# Fitting an antibody Fv to a RidA family protein

The starting design is an antibody Fv, with heavy (HC) and light (LC) variable domains, set against a RidA family protein from an unclassified Sphingobium. All structures and binding outcomes here are in silico predictions, not measurements. Residues are numbered sequentially along each chain, not by an antibody scheme.

Target: MFVVRNPQSIANPVGAYSHSVEIPAGARILSIAGQAGIRPDGTLAEGFEAQHEEIWKNVLAILAEANMGPENLVHLNVYSTDASAIRFLAPHRKKYLPEGYLPTSTWVVVSALANPNWVVEMEAIAAKVD

Starting design: VH: EVQLQESGAELVRPGTSVKMSCKAAGYDFDYSIMGWVKQRPGHGLEWIGDIEVMFDYENYNEKFKGKATLTADTSSSTAYMQLSSLTSEDSALYYCARGELFKNRNFDYWGQGTLVTVSA VL: DIVMTQSPASLSASVGETVTITCRASENIGKRLTWYQQKQGKSPQLLVYNADKLEEGVPSRFSGSGSGTQFSLKINSLQPEDFGSYYCQHLYGYYRTFGTGTKLEIK

This is the structural model for those sequences.
């Protein structure tokens, strides 16, 4: 498990993330391209919650191909066109991340994504010492 | 001006569930944490859990996982706690308490408590 | 899990006396320590945060001190309204632990 640090000299994290995660020396690093809420059959899920859940499934499949799991996620960047949808982030992290582990995270609201029907996209960095 | 109104006392049977409420006024409910605290004579104060309203994100004392479920309804500015599979050990006074989400999270305002009595 | 132990469990004192209540953390918590006062029959009230900062409206006869594993709440010149129970609390990240409590009774 990574060393996680949340300094007490700054405000506690709000939502489901940590201030820092340290990647140990010698870890292999996996860069995960931004995922959209597209199912394996190529169809787009409808709405933020469904798209975000498909993104998680895609990320988990990418991790598994690299012999990694959700415990190896270091950082998440989430881009959305819907500011009110922030409420769906923590429940999905609770569902898909190991209990007691939170990676670092950035959430931003953007004017558009590459496809106008996408309402959320997530990219990630993962790491593992074998 | 912050006010927390808790629902009324409950007399309930073992094995059932109870859901209590805490209606908030006088502040922006979304920017808050609502915590729940159990008080039973001889046991002092026990933290049950907090919910971060804006993020719909709850965290529980391990002792209360599976016992308590915390929710919040932003449209009515009301927080809820459900207790399941009630036993006599669940007879207690239950407080809701507010903290500021983007500050230090200390409970600066408390409700007056909901008394739950579990009797056969 | 962090255990917060208060001493004494109960204390009798007279109006005008000065008393000290202590709180011990099972591991170093820096200054992440809060004190609550609960008057008989009432909800708890926030007294001190960050170990030594008085909440607004709290009389200056209250003072908190300590860091690491040892913390104290001192009440100078006790008043009738100061009798009740006192709880320390640690908060780290998302989790809280209350201390065992100290009951302050009139002698």

The Fv sits across a target loop running from Asn6 to Tyr17 and the neighbouring helical residues from Ile86 to Lys94. In CDR-H2, HC Phe55 and Tyr57 cover nonpolar surface on both, while HC Glu58 pairs with target Lys94. CDR-H3 meets target Val14, and the LC touches target Gln8 and the loop backbone. Each mutant is compared with the incumbent, the best design so far.

## 1. HC Y57F

The HC Y57F mutant is predicted to bind about as well as the incumbent and is not kept. Phenylalanine lies against target Gly15, Ala16 and Ala90 just as tyrosine does, so the hydroxyl appears dispensable.

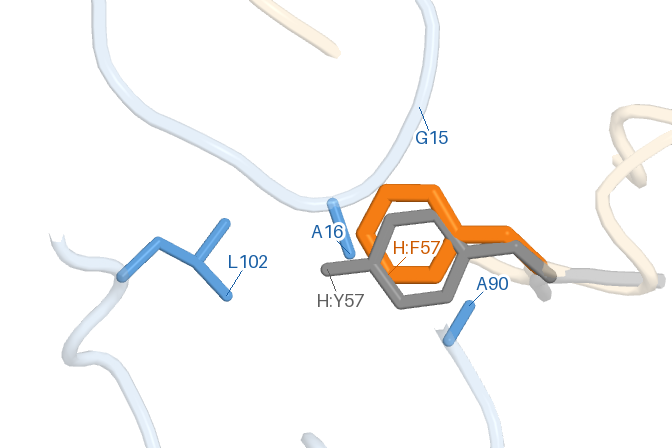
HC Y57F beside target Gly15, Ala16, Ala90 and Leu102, with the old side chain gray, the new one orange and the target's residues blue. Throughout, dashed lines are the polar contacts of just the one model drawn; the text follows the consensus of the predictions, so the two can differ.

## 2. HC Y57K

From what the model says, HC Y57K likely diminishes binding greatly, and it is discarded. No reliable pose emerges. A flexible, charged lysine is probably a poor substitute for a flat ring over the target's small, nonpolar residues.

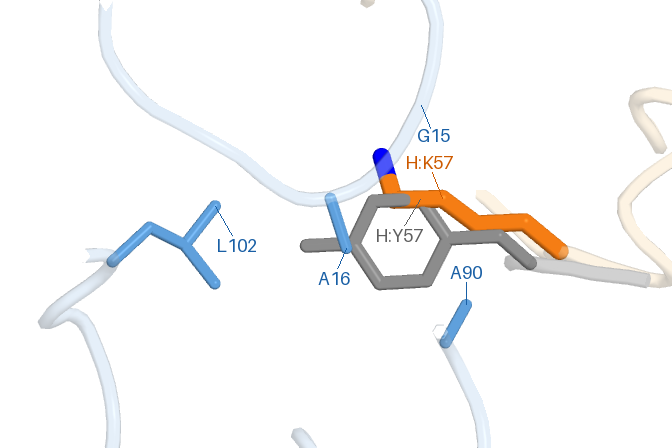
HC Y57K with target Gly15, Ala16, Ala90 and Leu102.

## 3. HC D56E

One would expect the HC D56E mutant to bind about as tightly as the incumbent, which stays. In CDR-H2, Asp56 only grazes target Arg87 and Pro91. The longer glutamate rests against that arginine but forms no salt bridge, despite the opposite charges.

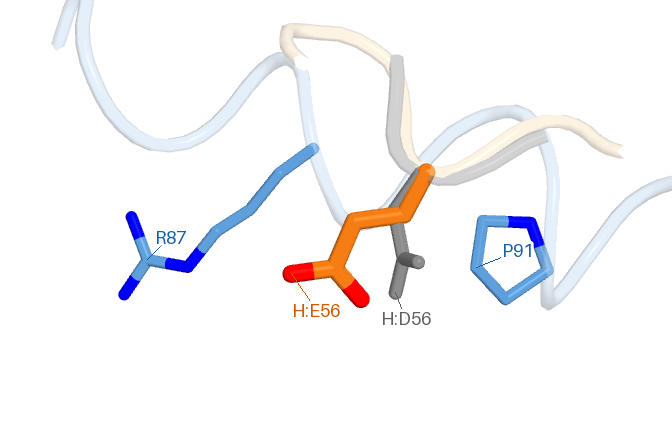
HC D56E near target Arg87 and Pro91.

## 4. HC D56Y

HC D56Y strengthens predicted binding, and this mutant becomes the incumbent. Tyrosine brushes target Ala90 as well as Arg87 and Pro91. An uncharged ring may suit this helical surface better than a carboxylate, although such light contacts do not fully explain the gain.

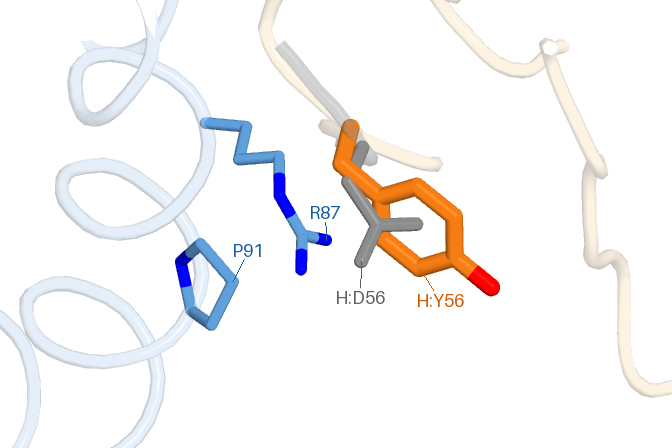
HC D56Y near target Arg87 and Pro91.

## 5. LC R32H

The likely effect of LC R32H is that binding gets neither stronger nor weaker, so arginine stays. Histidine preserves this CDR-L1 position's contact with target Gln8 and adds a hydrogen bond to its backbone, without evident benefit.

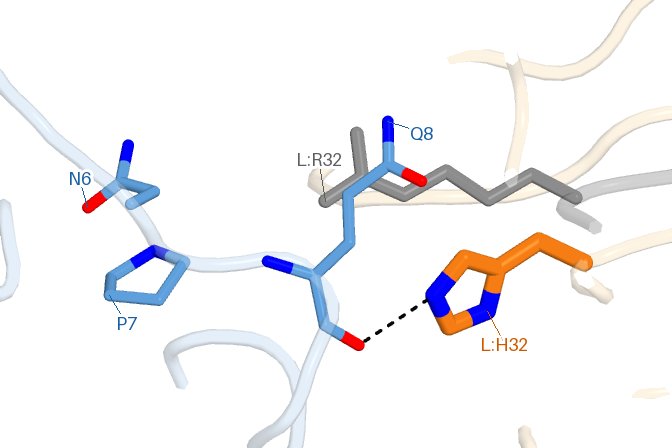
LC R32H beside target Asn6, Pro7 and Gln8.

## 6. HC F55G and E58W

Carrying HC F55G and E58W, the mutant is predicted to be a far weaker binder and is dropped. The model cannot place it with confidence. Glycine removes the ring spanning target Val14, Gly15 and Ile86, while tryptophan removes the charge paired with target Lys94. Either could be responsible.

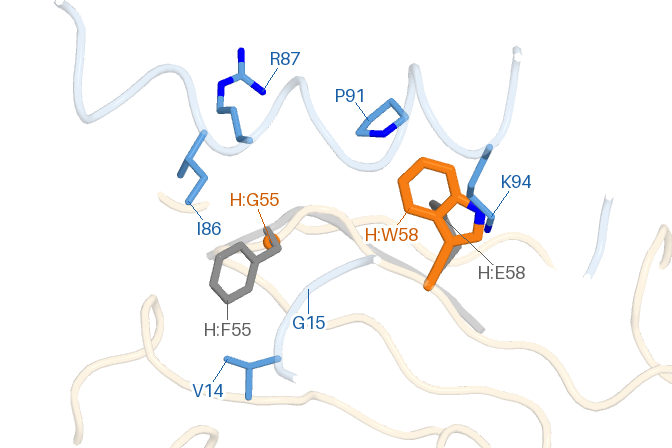
HC F55G and E58W, laid onto the earlier design's pose, with target Val14, Gly15, Ile86, Arg87, Pro91 and Lys94.

## 7. HC Y56F and F102I

According to the model, HC Y56F with F102I likely diminishes binding, and neither is kept. Phe56 leans on target Arg87, but in CDR-H3, Ile102 only skims target Val14, which the ring had covered. New contacts from HC Met54 to target Ile86 and from LC Arg32 to target Gln8 do not compensate. The two replacements cannot be separated here.

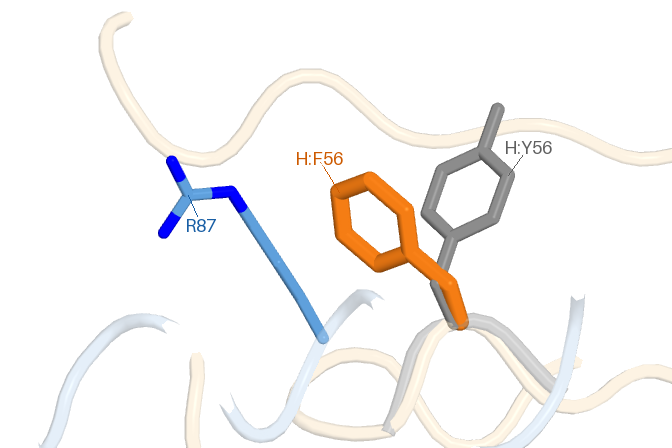
HC Y56F beside target Arg87.

## 8. HC F102S

One would expect the HC F102S mutant to bind more weakly than the incumbent, which stands. Small, polar serine has no lasting contact with the target, although LC Arg32 gains a hydrogen bond to target Asn12. Together with the isoleucine mutant, this suggests that target Val14 favors a large hydrophobic partner here.

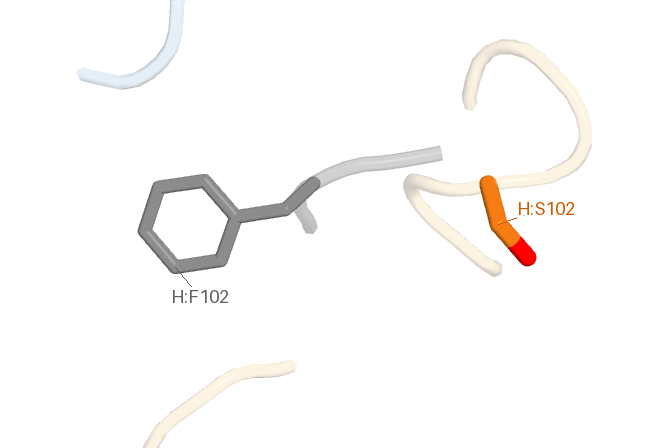
HC F102S, with the old binder laid onto the new pose and no target residue close enough to draw.

## 9. HC Y57Q and LC K31R

HC Y57Q with LC K31R sharply weakens predicted binding, and both are discarded. The pose becomes uncertain. In the incumbent, HC Tyr57 reaches target Lys94 as well as its original partners, whereas LC Lys31 makes no stable contact. Losing the ring is the likelier cause, though this mutant does not isolate it.

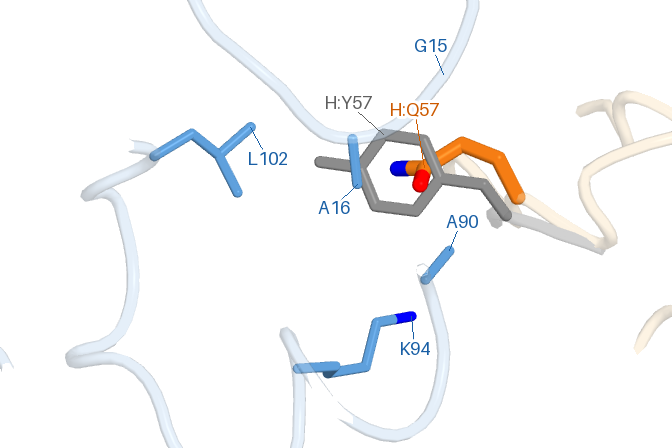
HC Y57Q with target Gly15, Ala16, Ala90, Lys94 and Leu102.

## 10. LC G93L

The likely effect of LC G93L is that binding gets stronger, and the replacement is carried forward. This CDR-L3 position keeps its backbone hydrogen bond to target Asn12, while the new side chain nestles against target Asn6 and Pro13. Leucine probably buries surface that glycine leaves uncovered.

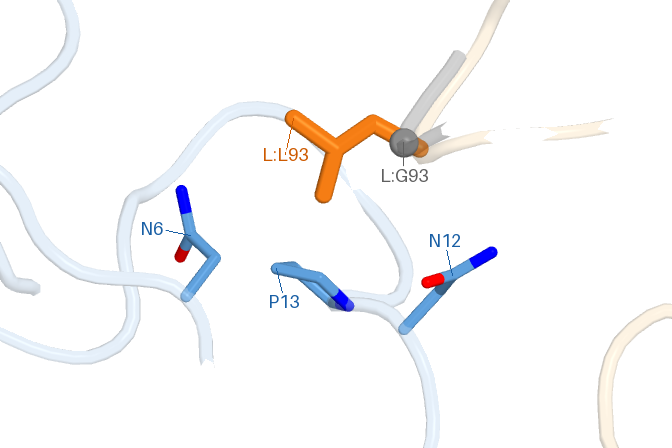
LC G93L among target Asn6, Asn12 and Pro13.

## 11. HC Y57M

The HC Y57M mutant is predicted to be a weaker binder than the incumbent and is set aside. Methionine still covers target Gly15, Ala16 and Ala90 but no longer touches Lys94, and HC Glu58 loses its salt bridge and backbone hydrogen bond to that lysine. Hydrophobicity alone seems insufficient; a rigid ring may also support the neighbouring contacts.

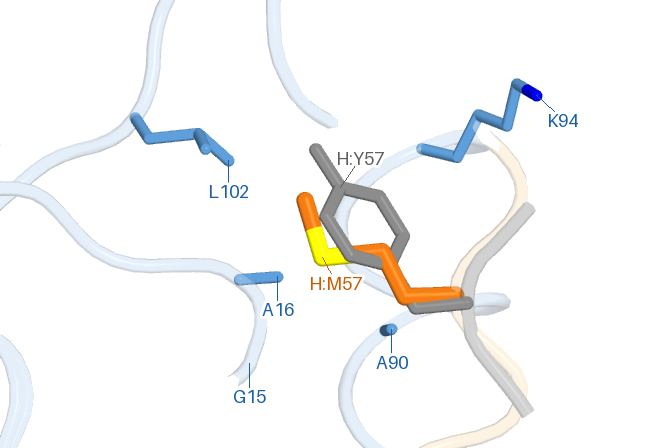
HC Y57M with target Gly15, Ala16, Ala90, Lys94 and Leu102.

## 12. HC Y56F and Y57M

From what the model says, HC Y56F with Y57M likely diminishes binding greatly, so both tyrosines stay. Met57 again misses target Lys94, and Phe56 settles against target Arg87 in place of tyrosine's broader, lighter touch. The drop exceeds that of Y57M alone, suggesting that the Tyr56 hydroxyl matters in this background, though no contact shows why.

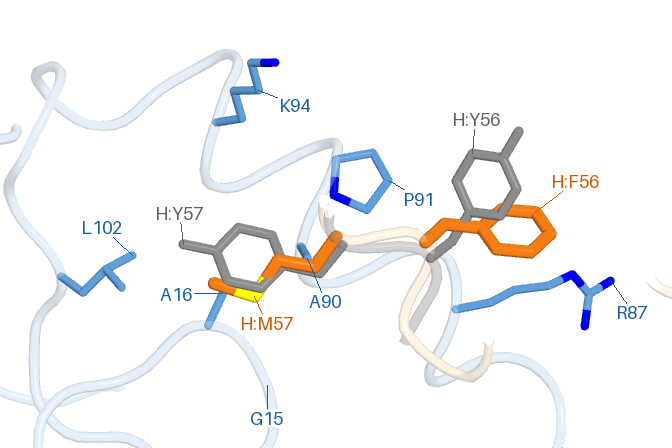
HC Y56F and Y57M with target Gly15, Ala16, Arg87, Ala90, Pro91, Lys94 and Leu102.

## 13. HC E58D and LC L91H

One would expect the mutant with HC E58D and LC L91H to bind more tightly, and it becomes the incumbent. The shorter aspartate keeps both bonds to target Lys94. In CDR-L3, His91 lightly touches target Asn12, where leucine had no consistent contact.

Elsewhere, HC Arg105 gains a hydrogen bond to the target Asn12 backbone, the LC Asn28 backbone bonds to target Gln8, and LC Tyr92 meets target Asn6. A closer fit along the loop may explain the gain, but neither replacement can be credited alone.

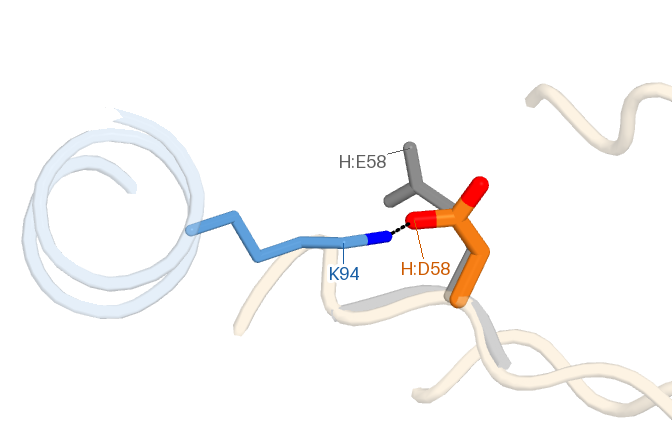
HC E58D beside target Lys94.

## 14. HC N106A

HC N106A weakens predicted binding and is not retained. Neither side chain holds a contact with the target, yet HC Arg105 loses its packing against target Asn12, and LC Tyr92 its packing against target Asn6 and Gln8. A new hydrogen bond from LC Arg32 to the target Pro7 backbone does not offset this. Asn106 may help shape CDR-H3 and position its neighbours.

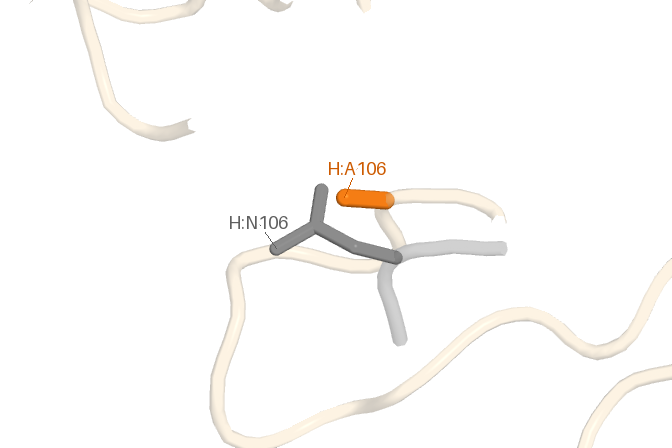
HC N106A, with no target residue close enough to draw.

## 15. LC I29V

The likely effect of LC I29V is that binding stays about the same, and the incumbent remains. Both side chains at this CDR-L1 position merely graze target Gln8. LC Tyr92 loses its packing against target Asn6 at no apparent cost.

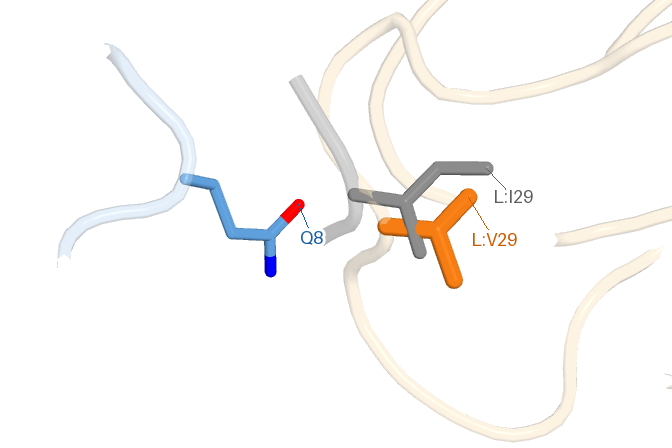
LC I29V near target Gln8.

## 16. LC R32I and Y94F

With LC R32I and Y94F, the mutant is predicted to bind about as well as the incumbent, and neither is adopted. Ile32 still touches target Gln8 but gives up arginine's hydrogen bonds to target Gln8, Ile10 and Asn12. In CDR-L3, Phe94 forfeits the bonds to the target Gly15 and Tyr17 backbone, keeps contact with Gly15 and Leu102, and adds Pro13.

The LC His91 backbone gains a bond to target Asn12, while HC Arg105 loses one and LC Tyr92 loses packing against target Asn6. New contacts may balance the losses, or the lost bonds may be worth little, since water competes for polar groups.

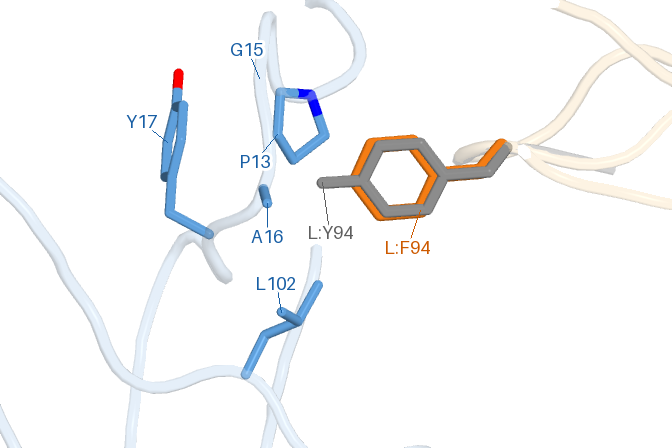
LC Y94F with target Pro13, Gly15, Ala16, Tyr17 and Leu102.

## The best design

The best design is mutant 13, carrying HC D56Y and E58D with LC L91H and G93L. It is predicted to bind far better than the start, with a confidently modelled interface.

Final design: VH: EVQLQESGAELVRPGTSVKMSCKAAGYDFDYSIMGWVKQRPGHGLEWIGDIEVMFYYDNYNEKFKGKATLTADTSSSTAYMQLSSLTSEDSALYYCARGELFKNRNFDYWGQGTLVTVSA VL: DIVMTQSPASLSASVGETVTITCRASENIGKRLTWYQQKQGKSPQLLVYNADKLEEGVPSRFSGSGSGTQFSLKINSLQPEDFGSYYCQHHYLYYRTFGTGTKLEIK

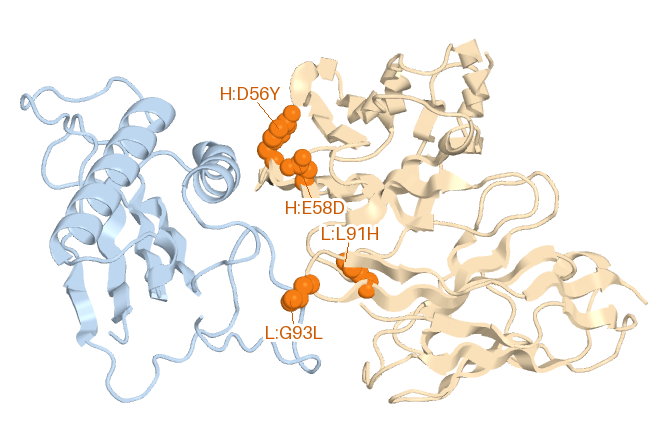
The final complex, with the target pale blue, the binder pale orange and the side chains that differ from the start as orange spheres.

## What this target wants

The predictions favor aromatic side chains over the target's nonpolar surface: tyrosine or phenylalanine at HC 57 for target Gly15, Ala16 and Ala90, phenylalanine at HC 102 for target Val14, and tyrosine at HC 56 beside the helix. Leucine at LC 93 suits target Asn6 and Pro13.

The best design also keeps HC Phe55 against target Val14, Gly15 and Ile86, an acid at HC 58 for target Lys94, and histidine at LC 91, though none is tested alone. Its bonds from HC Glu52, Lys65 and Arg105 to target Gly15, Glu99 and Pro13, respectively, go untested. LC 29, 32 and 94 appear more tolerant, at least of the replacements tried.

The predictions disfavor flexible or charged side chains at HC 57, smaller ones at HC 102, and alanine in place of HC Asn106, which seems to matter without touching the target.